Client: The target is choline-binding protein A from Lachnospiraceae, or possibly one domain of it: MFAVVPAFASPEHAKTGNFSWVTTNNSWVAYNEQGGLATGWIKYHDNIYYLNKSGVMKTGWIKEDNNWYYLKEDSGELITNQWVDNYYLDATGKMAKIR

The starting binder is this nanobody, numbered sequentially along the chain: EVQLVESGGGLVQPGGSLRLSCAASGSTSSADLMAWYRQAPGKGRELVAGIIYGRTEIYADSVKGRFTISRDNAKNTLYLQMNSLRPEDTAVYYCAFQFVTVSPLKATEYWGQGTLVTVSS

Modelled complex:
Amino acid sequence: MFAVVPAFASPEHAKTGNFSWVTTNNSWVAYNEQGGLATGWIKYHDNIYYLNKSGVMKTGWIKEDNNWYYLKEDSGELITNQWVDNYYLDATGKMAKIR
Amino acid sequence: EVQLVESGGGLVQPGGSLRLSCAASGSTSSADLMAWYRQAPGKGRELVAGIIYGRTEIYADSVKGRFTISRDNAKNTLYLQMNSLRPEDTAVYYCAFQFVTVSPLKATEYWGQGTLVTVSS
């Protein structure tokens, strides 16, 4: 009866692939090579992005699976190994320190 | 550099058909997206149909089953066949080619000037 649904819980499990980025209604979405709308964590070239359940690329702070992550406002790229304001994002993108 | 010129817009009755053409000049073989967008008065510009990576067609839900996108590589021309037209399809239609290199927000985009489609009795 119950189906196992794959879950995107973290950036290290991002789907790698070729994606075509499309602007529509002032939002960015990404289509995979089969024409399907991408959701969750994806890796495009050397960068990681997060698409919400509607496929919309998120920017800024997001909370996923009890961890905080930061996506650049101007590109949507996941920030790692650096400070954003008073918060440090570790190598996996998780907020790990406060100063 | 790519230049795009749309044609084929006009006035048509509900239920009618139109075919839009977008003649491209310059190299377009590396485009990540070849698409038709539309913008109705007072609304944002929205994707209508696209061809991604030169092969996969995508469509807005509002036009699926009525509109067909196609490309003639020999003529370097993108088409939009619009059937079963409705008043809500009234808009300026734009052809756009997108070249994404590093980041979605740093894509190089080329746009045509637009062609008006009016669906009215």

Consultant: Every structure and binding outcome here is computed, and none is measured.

Client: I'm worried that glutamine in place of Ile52 and methionine in place of Tyr53 might wreck binding. Should I be?

Consultant: Yes, binding is predicted to worsen. In CDR2, Ile52 rests on target Ser20, while Tyr53 covers target Asn18, Phe19 and Ser20 and hydrogen-bonds to the Phe19 backbone. The variant cannot be placed reliably, so the cause is unclear. The starting design remains the reference.

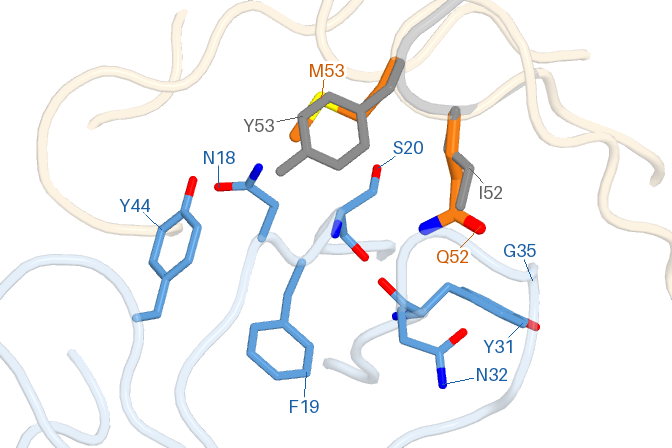
Gln52 and Met53 laid onto the earlier pose near target Asn18, Phe19 and Ser20, with old side chains gray, new ones orange and target residues blue. Here and below, any dashes link polar atoms that lie close in one sampled model; the text goes by what most predictions agree on, which may be fewer bonds.

Client: If threonine in place of Ser103 and proline in place of Ala107 were the only differences from the reference, would binding stay the same?

Consultant: No, it is predicted to increase, and this design becomes the reference. Ser103 only grazes the target, and neither new CDR3 residue touches it steadily. Binder Pro104 gains target Tyr44, though Leu33 and Tyr37 lose their contacts. The mutations may stiffen the loop, but the contacts don't settle it.

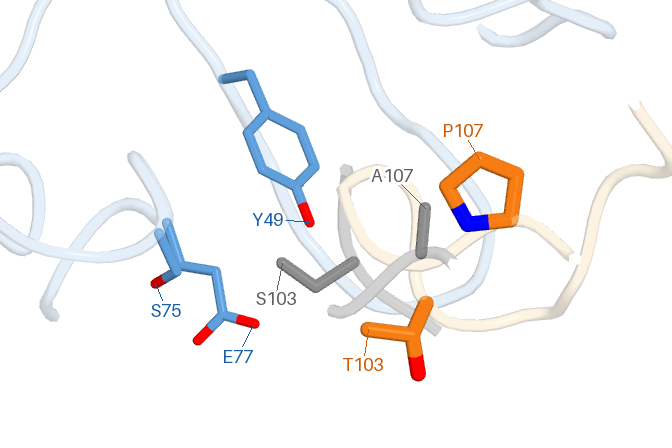
Thr103 and Pro107, with target Tyr49, Ser75 and Glu77.

Client: Would methionine in place of Tyr53 and isoleucine in place of Pro104 compromise the hold on the target?

Consultant: Unlikely; the predicted hold stays about the same, and the reference stands. Met53 keeps the tyrosine's contacts with target Asn18 and Glu33 and adds Phe19. Ile104 meets target Trp21, Tyr44 and Tyr49 just as proline does, so this aromatic cluster seems to accept either nonpolar side chain.

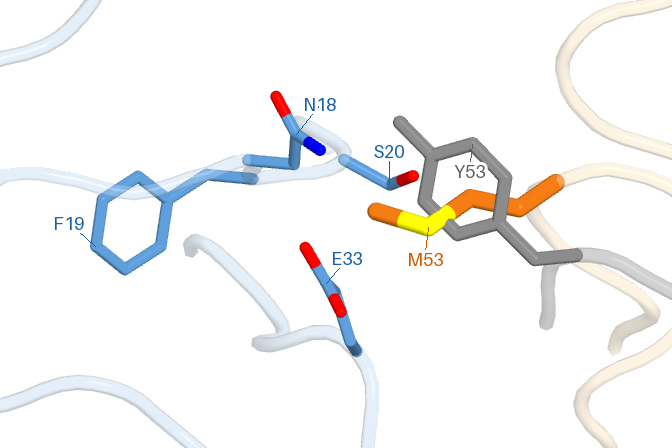
Met53 with target Asn18, Phe19, Ser20 and Glu33.

Client: Is a design with leucine in place of Ile52 and glutamine in place of Tyr53 worse at binding than the reference?

Consultant: No, it is predicted to be better, and becomes the reference. Leu52 spans target Ser20 and Tyr31, where isoleucine reaches only Tyr31. Gln53 gives up target Asn18 and Glu33 and just brushes Ser20. Binder Leu33 and Tyr37 regain their contacts, and Pro107 meets target Trp28. Leucine's shape may fit better, though neither mutation can be credited alone.

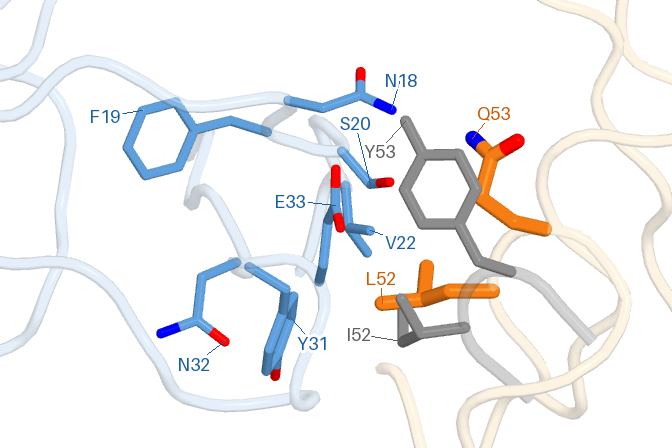
Leu52 and Gln53 near target Asn18, Ser20, Tyr31 and Glu33.

Client: Do methionine in place of Leu52 and glycine in place of Pro104 leave binding unchanged?

Consultant: No, predicted binding falls sharply, and no dependable bound structure emerges. Methionine is more flexible than the leucine lying against target Ser20 and Tyr31. Glycine removes the ring that meets target Trp21 and Tyr44, and probably loosens CDR3. Either could be responsible, and neither is kept.

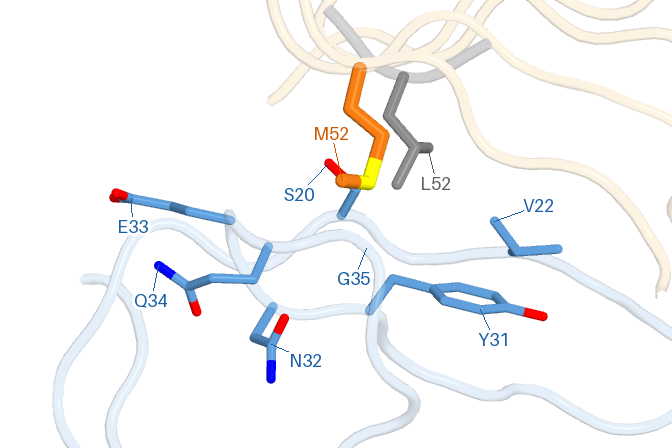
Met52 near target Ser20, Val22 and Tyr31.

Client: Estimate whether lysine in place of Thr56 and asparagine in place of Leu105 improve, impair or maintain binding.

Consultant: They are predicted to impair it severely, so both are dropped. Thr56 hydrogen-bonds to the backbone of target Glu33 and touches Gln34, whereas lysine only leans on Gly35. Leu105 nestles among target Trp21, Trp28, Met57 and Ser75, whereas asparagine meets just Asp74 and Ser75. Losing both a hydrogen bond and hydrophobic packing plausibly explains the fall.

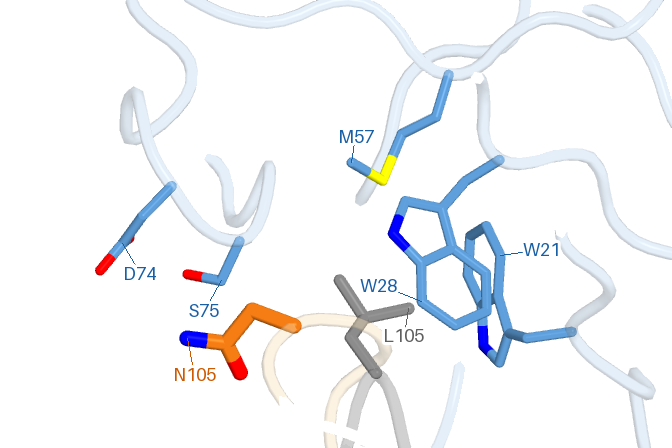
Asn105 with target Trp21, Trp28, Met57, Asp74 and Ser75.

Client: Should I worry about glycine in place of Thr56 and isoleucine in place of Leu105?

Consultant: Yes, binding is predicted to be far worse, with no trustworthy placement on the target. Glycine strips away the threonine side chain beside target Glu33 and Gln34. Isoleucine stays hydrophobic but branches nearer the backbone, which may fit the target's tryptophans poorly. The two effects can't be separated, and the reference stays.

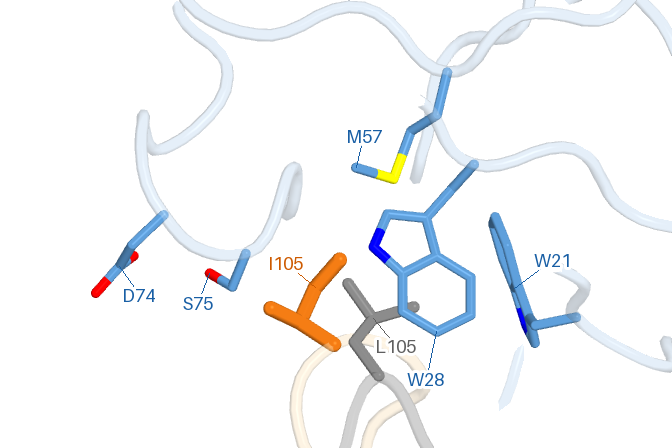
Ile105 near target Trp21, Trp28 and Met57.

Client: With only glycine in place of Ser30 and valine in place of Ile58, would binding remain the same?

Consultant: No, it is expected to increase, making this the reference. Position 30, in CDR1, has no lasting target contact either way, and the smaller Val58 still sits against target Tyr31 and Gly35. Framework Glu46 gains target Asn25, while Thr56 loses target Gln34 and Pro107 loses target Trp28. These shifts don't clearly explain the gain.

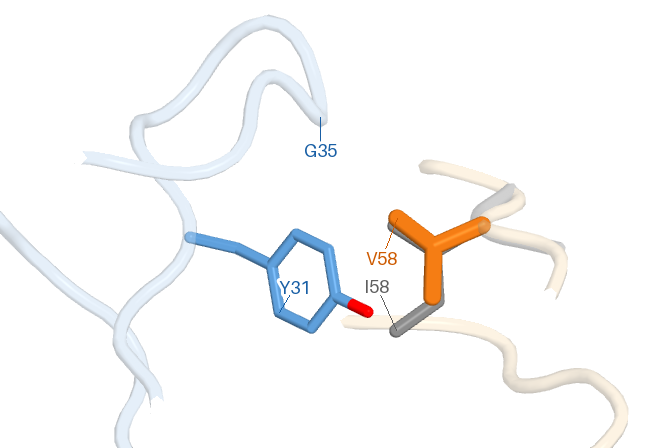
Val58 with target Tyr31 and Gly35.

Client: Would glutamine in place of Glu57 and serine in place of Thr101 loosen the binder's hold?

Consultant: Yes, the predicted hold weakens, so they aren't kept. Neither position, in CDR2 and CDR3 respectively, steadily touches the target before or after. Binder Glu46 loses target Asn25 and Pro107 regains target Trp28, so the effect is presumably indirect.

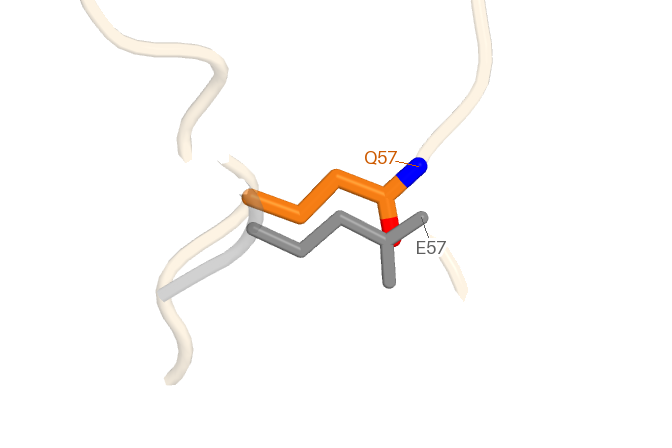
Gln57, with no target residue close enough to draw.

Client: Does a design with tyrosine in place of Leu52 and phenylalanine in place of Leu105 bind worse than the reference?

Consultant: Yes, it is predicted to be much worse, and its position on the target is uncertain. Leu52 fits against target Ser20 and Tyr31, and Leu105 against target Trp21, Trp28 and Met57. A rigid ring may be too bulky at one or both sites. Both leucines stay.

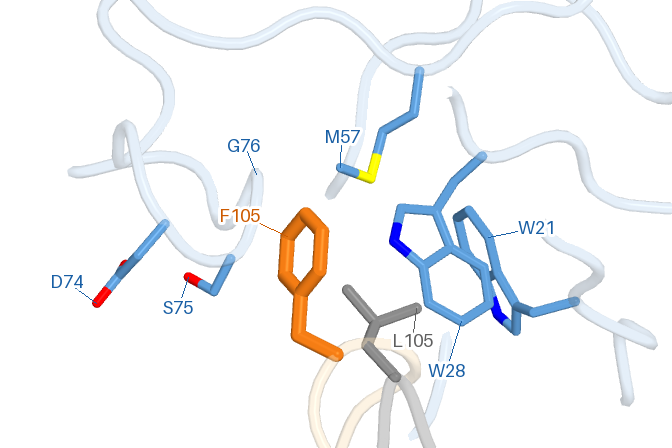
Phe105 near target Trp21, Trp28 and Met57.

Client: Is binding unchanged with phenylalanine in place of Thr108 and aspartate in place of Glu109?

Consultant: No, predicted binding goes down, and the reference holds. Neither CDR3 position makes lasting contact, before or after. Binder Pro104 gains target Trp21 and Trp28 while Leu105 loses Trp21, which suggests a loop shift but doesn't account for the decline.

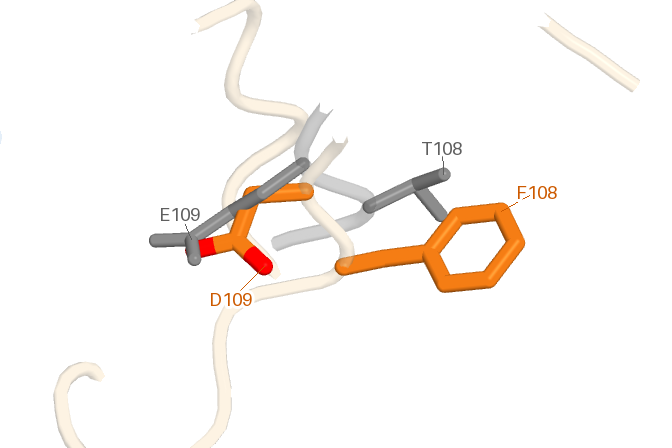
Phe108 and Asp109, with no target residue near enough to draw.

Client: What is your estimate for aspartate in place of Leu33 and arginine in place of Lys106: improved, impaired or maintained?

Consultant: Greatly impaired, by prediction, so the pair is set aside. In CDR1, Asp33 trades leucine's nonpolar contact with target Val22 for a hydrogen bond to target Ser20, and binder Glu46 loses target Asn25. Position 106 makes no sustained contact with either side chain. Less cover for Val22 may matter, but so might arginine's effect on CDR3.

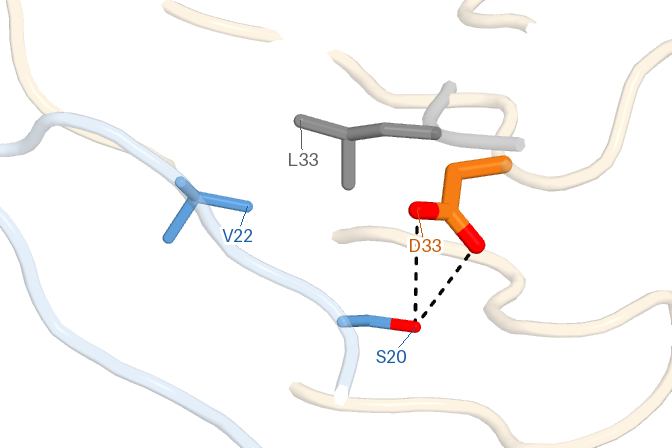
Asp33 with target Ser20 and Val22.

Client: I'm concerned that aspartate in place of Leu33 with phenylalanine in place of Thr108 might ruin binding. Should I be?

Consultant: No, the pair is predicted to enhance it, and this design becomes the reference. Asp33 leaves target Val22, as does binder Leu47, but Phe108 and Leu52 now cover it. Binder Gln53 gains a hydrogen bond to target Asn18, and Arg55 a salt bridge with target Glu33. Each mutation fares poorly with its earlier partner, so they may cooperate, with the ring taking over space the leucine vacates.

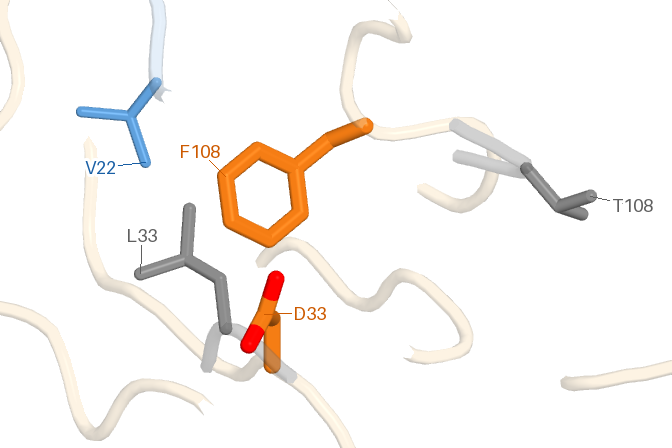
Asp33 and Phe108 with target Val22.

Client: If glutamine in place of Glu57 and serine in place of Thr101 were the only differences from this reference, would binding remain the same?

Consultant: Yes, it is predicted to stay about level, so the reference is unchanged. Position 57 skims target Gly35 and position 101 skims target Tyr44, before and after. The pair's earlier cost evidently depends on the surrounding sequence.

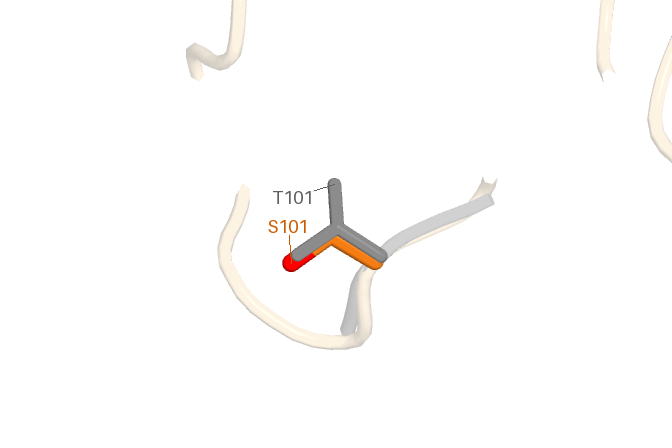
Ser101, with no target residue close enough to draw.

Client: Would leucine in place of Pro104 and isoleucine in place of Lys106 compromise the hold?

Consultant: Yes, the predicted hold is far weaker, with no reliable bound arrangement. Pro104 sits among target Trp21, Tyr44 and Tyr49, while Lys106 only grazes target Trp28. Since isoleucine is tolerated at 104 earlier, losing proline needn't be the cause; leucine's shape or the missing lysine could be. Neither mutation is kept.

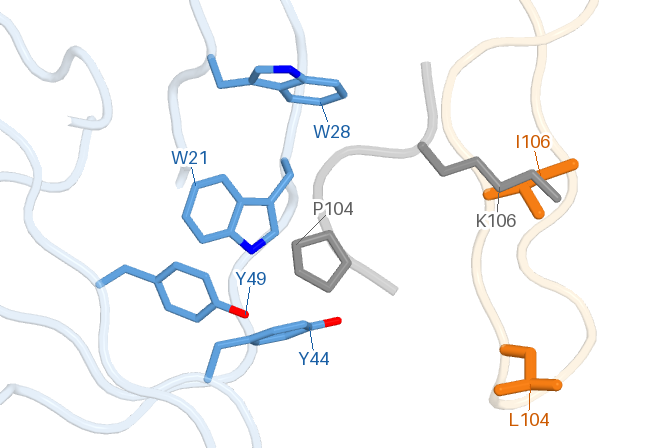
Leu104 and Ile106 laid onto the earlier pose, with target Trp21, Trp28, Tyr44 and Tyr49.

Client: Is a design with tyrosine in place of Leu52 and isoleucine in place of Phe108 a worse binder than the reference?

Consultant: Yes, it is predicted to be far worse and can't be positioned with confidence. Leu52 touches target Ser20, Val22 and Tyr31, and Phe108 also meets Val22, so both mutations alter one patch. Both designs with Tyr52 fare badly, hinting at crowding, though it never appears alone. The reference stays.

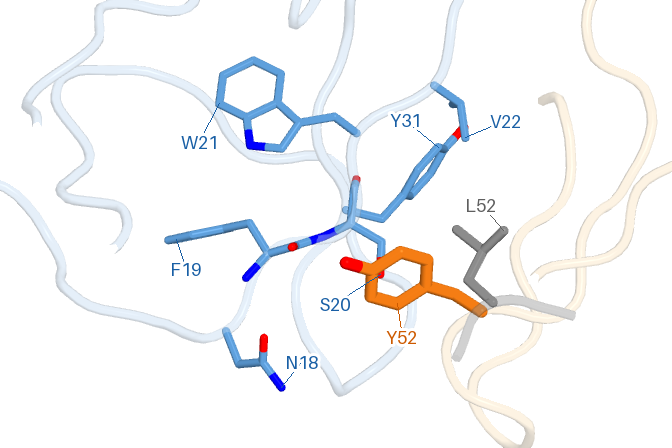
Tyr52 laid onto the earlier pose near target Ser20, Val22 and Tyr31.

Client: Do glutamine in place of Val102 and asparagine in place of Leu105 leave binding as it is?

Consultant: No, predicted binding drops, and both are discarded. Val102 rests against target His45, whereas glutamine merely brushes Tyr44. Asn105 loses target Met57 and only skirts Trp28, Asp74 and Ser75. Binder Gln98 and Pro104 gain hydrogen bonds, but these apparently don't repay the lost nonpolar packing.

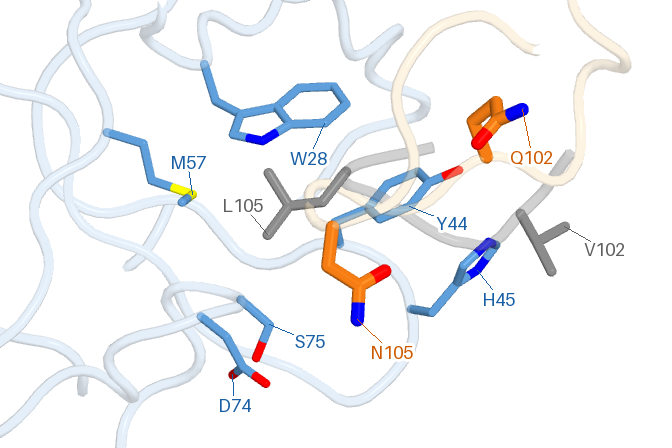
Gln102 and Asn105 with target Trp28, Tyr44, His45 and Met57.

Client: Which design is best overall?

Consultant: The one carrying Gly30, Asp33, Leu52, Gln53, Val58, Thr103, Pro107 and Phe108. It is predicted to bind far better than the start, with moderate confidence in its interface: EVQLVESGGGLVQPGGSLRLSCAASGSTSGADDMAWYRQAPGKGRELVAGILQGRTEVYADSVKGRFTISRDNAKNTLYLQMNSLRPEDTAVYYCAFQFVTVTPLKPFEYWGQGTLVTVSS

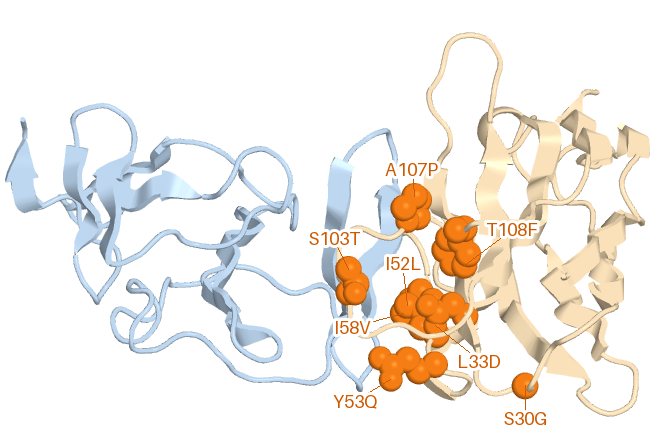
The whole final complex, with the target pale blue, the binder pale orange and side chains that differ from the start as orange spheres.

Client: What does this target want from a binder?

Consultant: The predictions favor nonpolar cover on two patches, although paired mutations leave individual effects uncertain. At target Ser20, Val22 and Tyr31, they favor binder Leu52, flanked by Val58 and by Phe108 paired with Asp33. At the target's aromatic cluster, they favor proline or isoleucine at 104 against Trp21, Tyr44 and Tyr49, and Leu105 against Trp28 and Met57, with Val102 at His45 and Pro107 at Trp28.

Polar contacts border these patches: binder Gln53 with target Asn18 and Ser20, Arg55 and Thr56 with target Glu33, and framework Tyr37, Arg45 and Leu47 with the target's Thr23 to Asn25 stretch.

The predictions argue against glutamine, methionine or tyrosine at 52, glycine or leucine at 104, and replacing Thr56 or Leu105. Lys106 also seems best left alone, since both designs that change it are predicted to bind far worse despite its scant contact.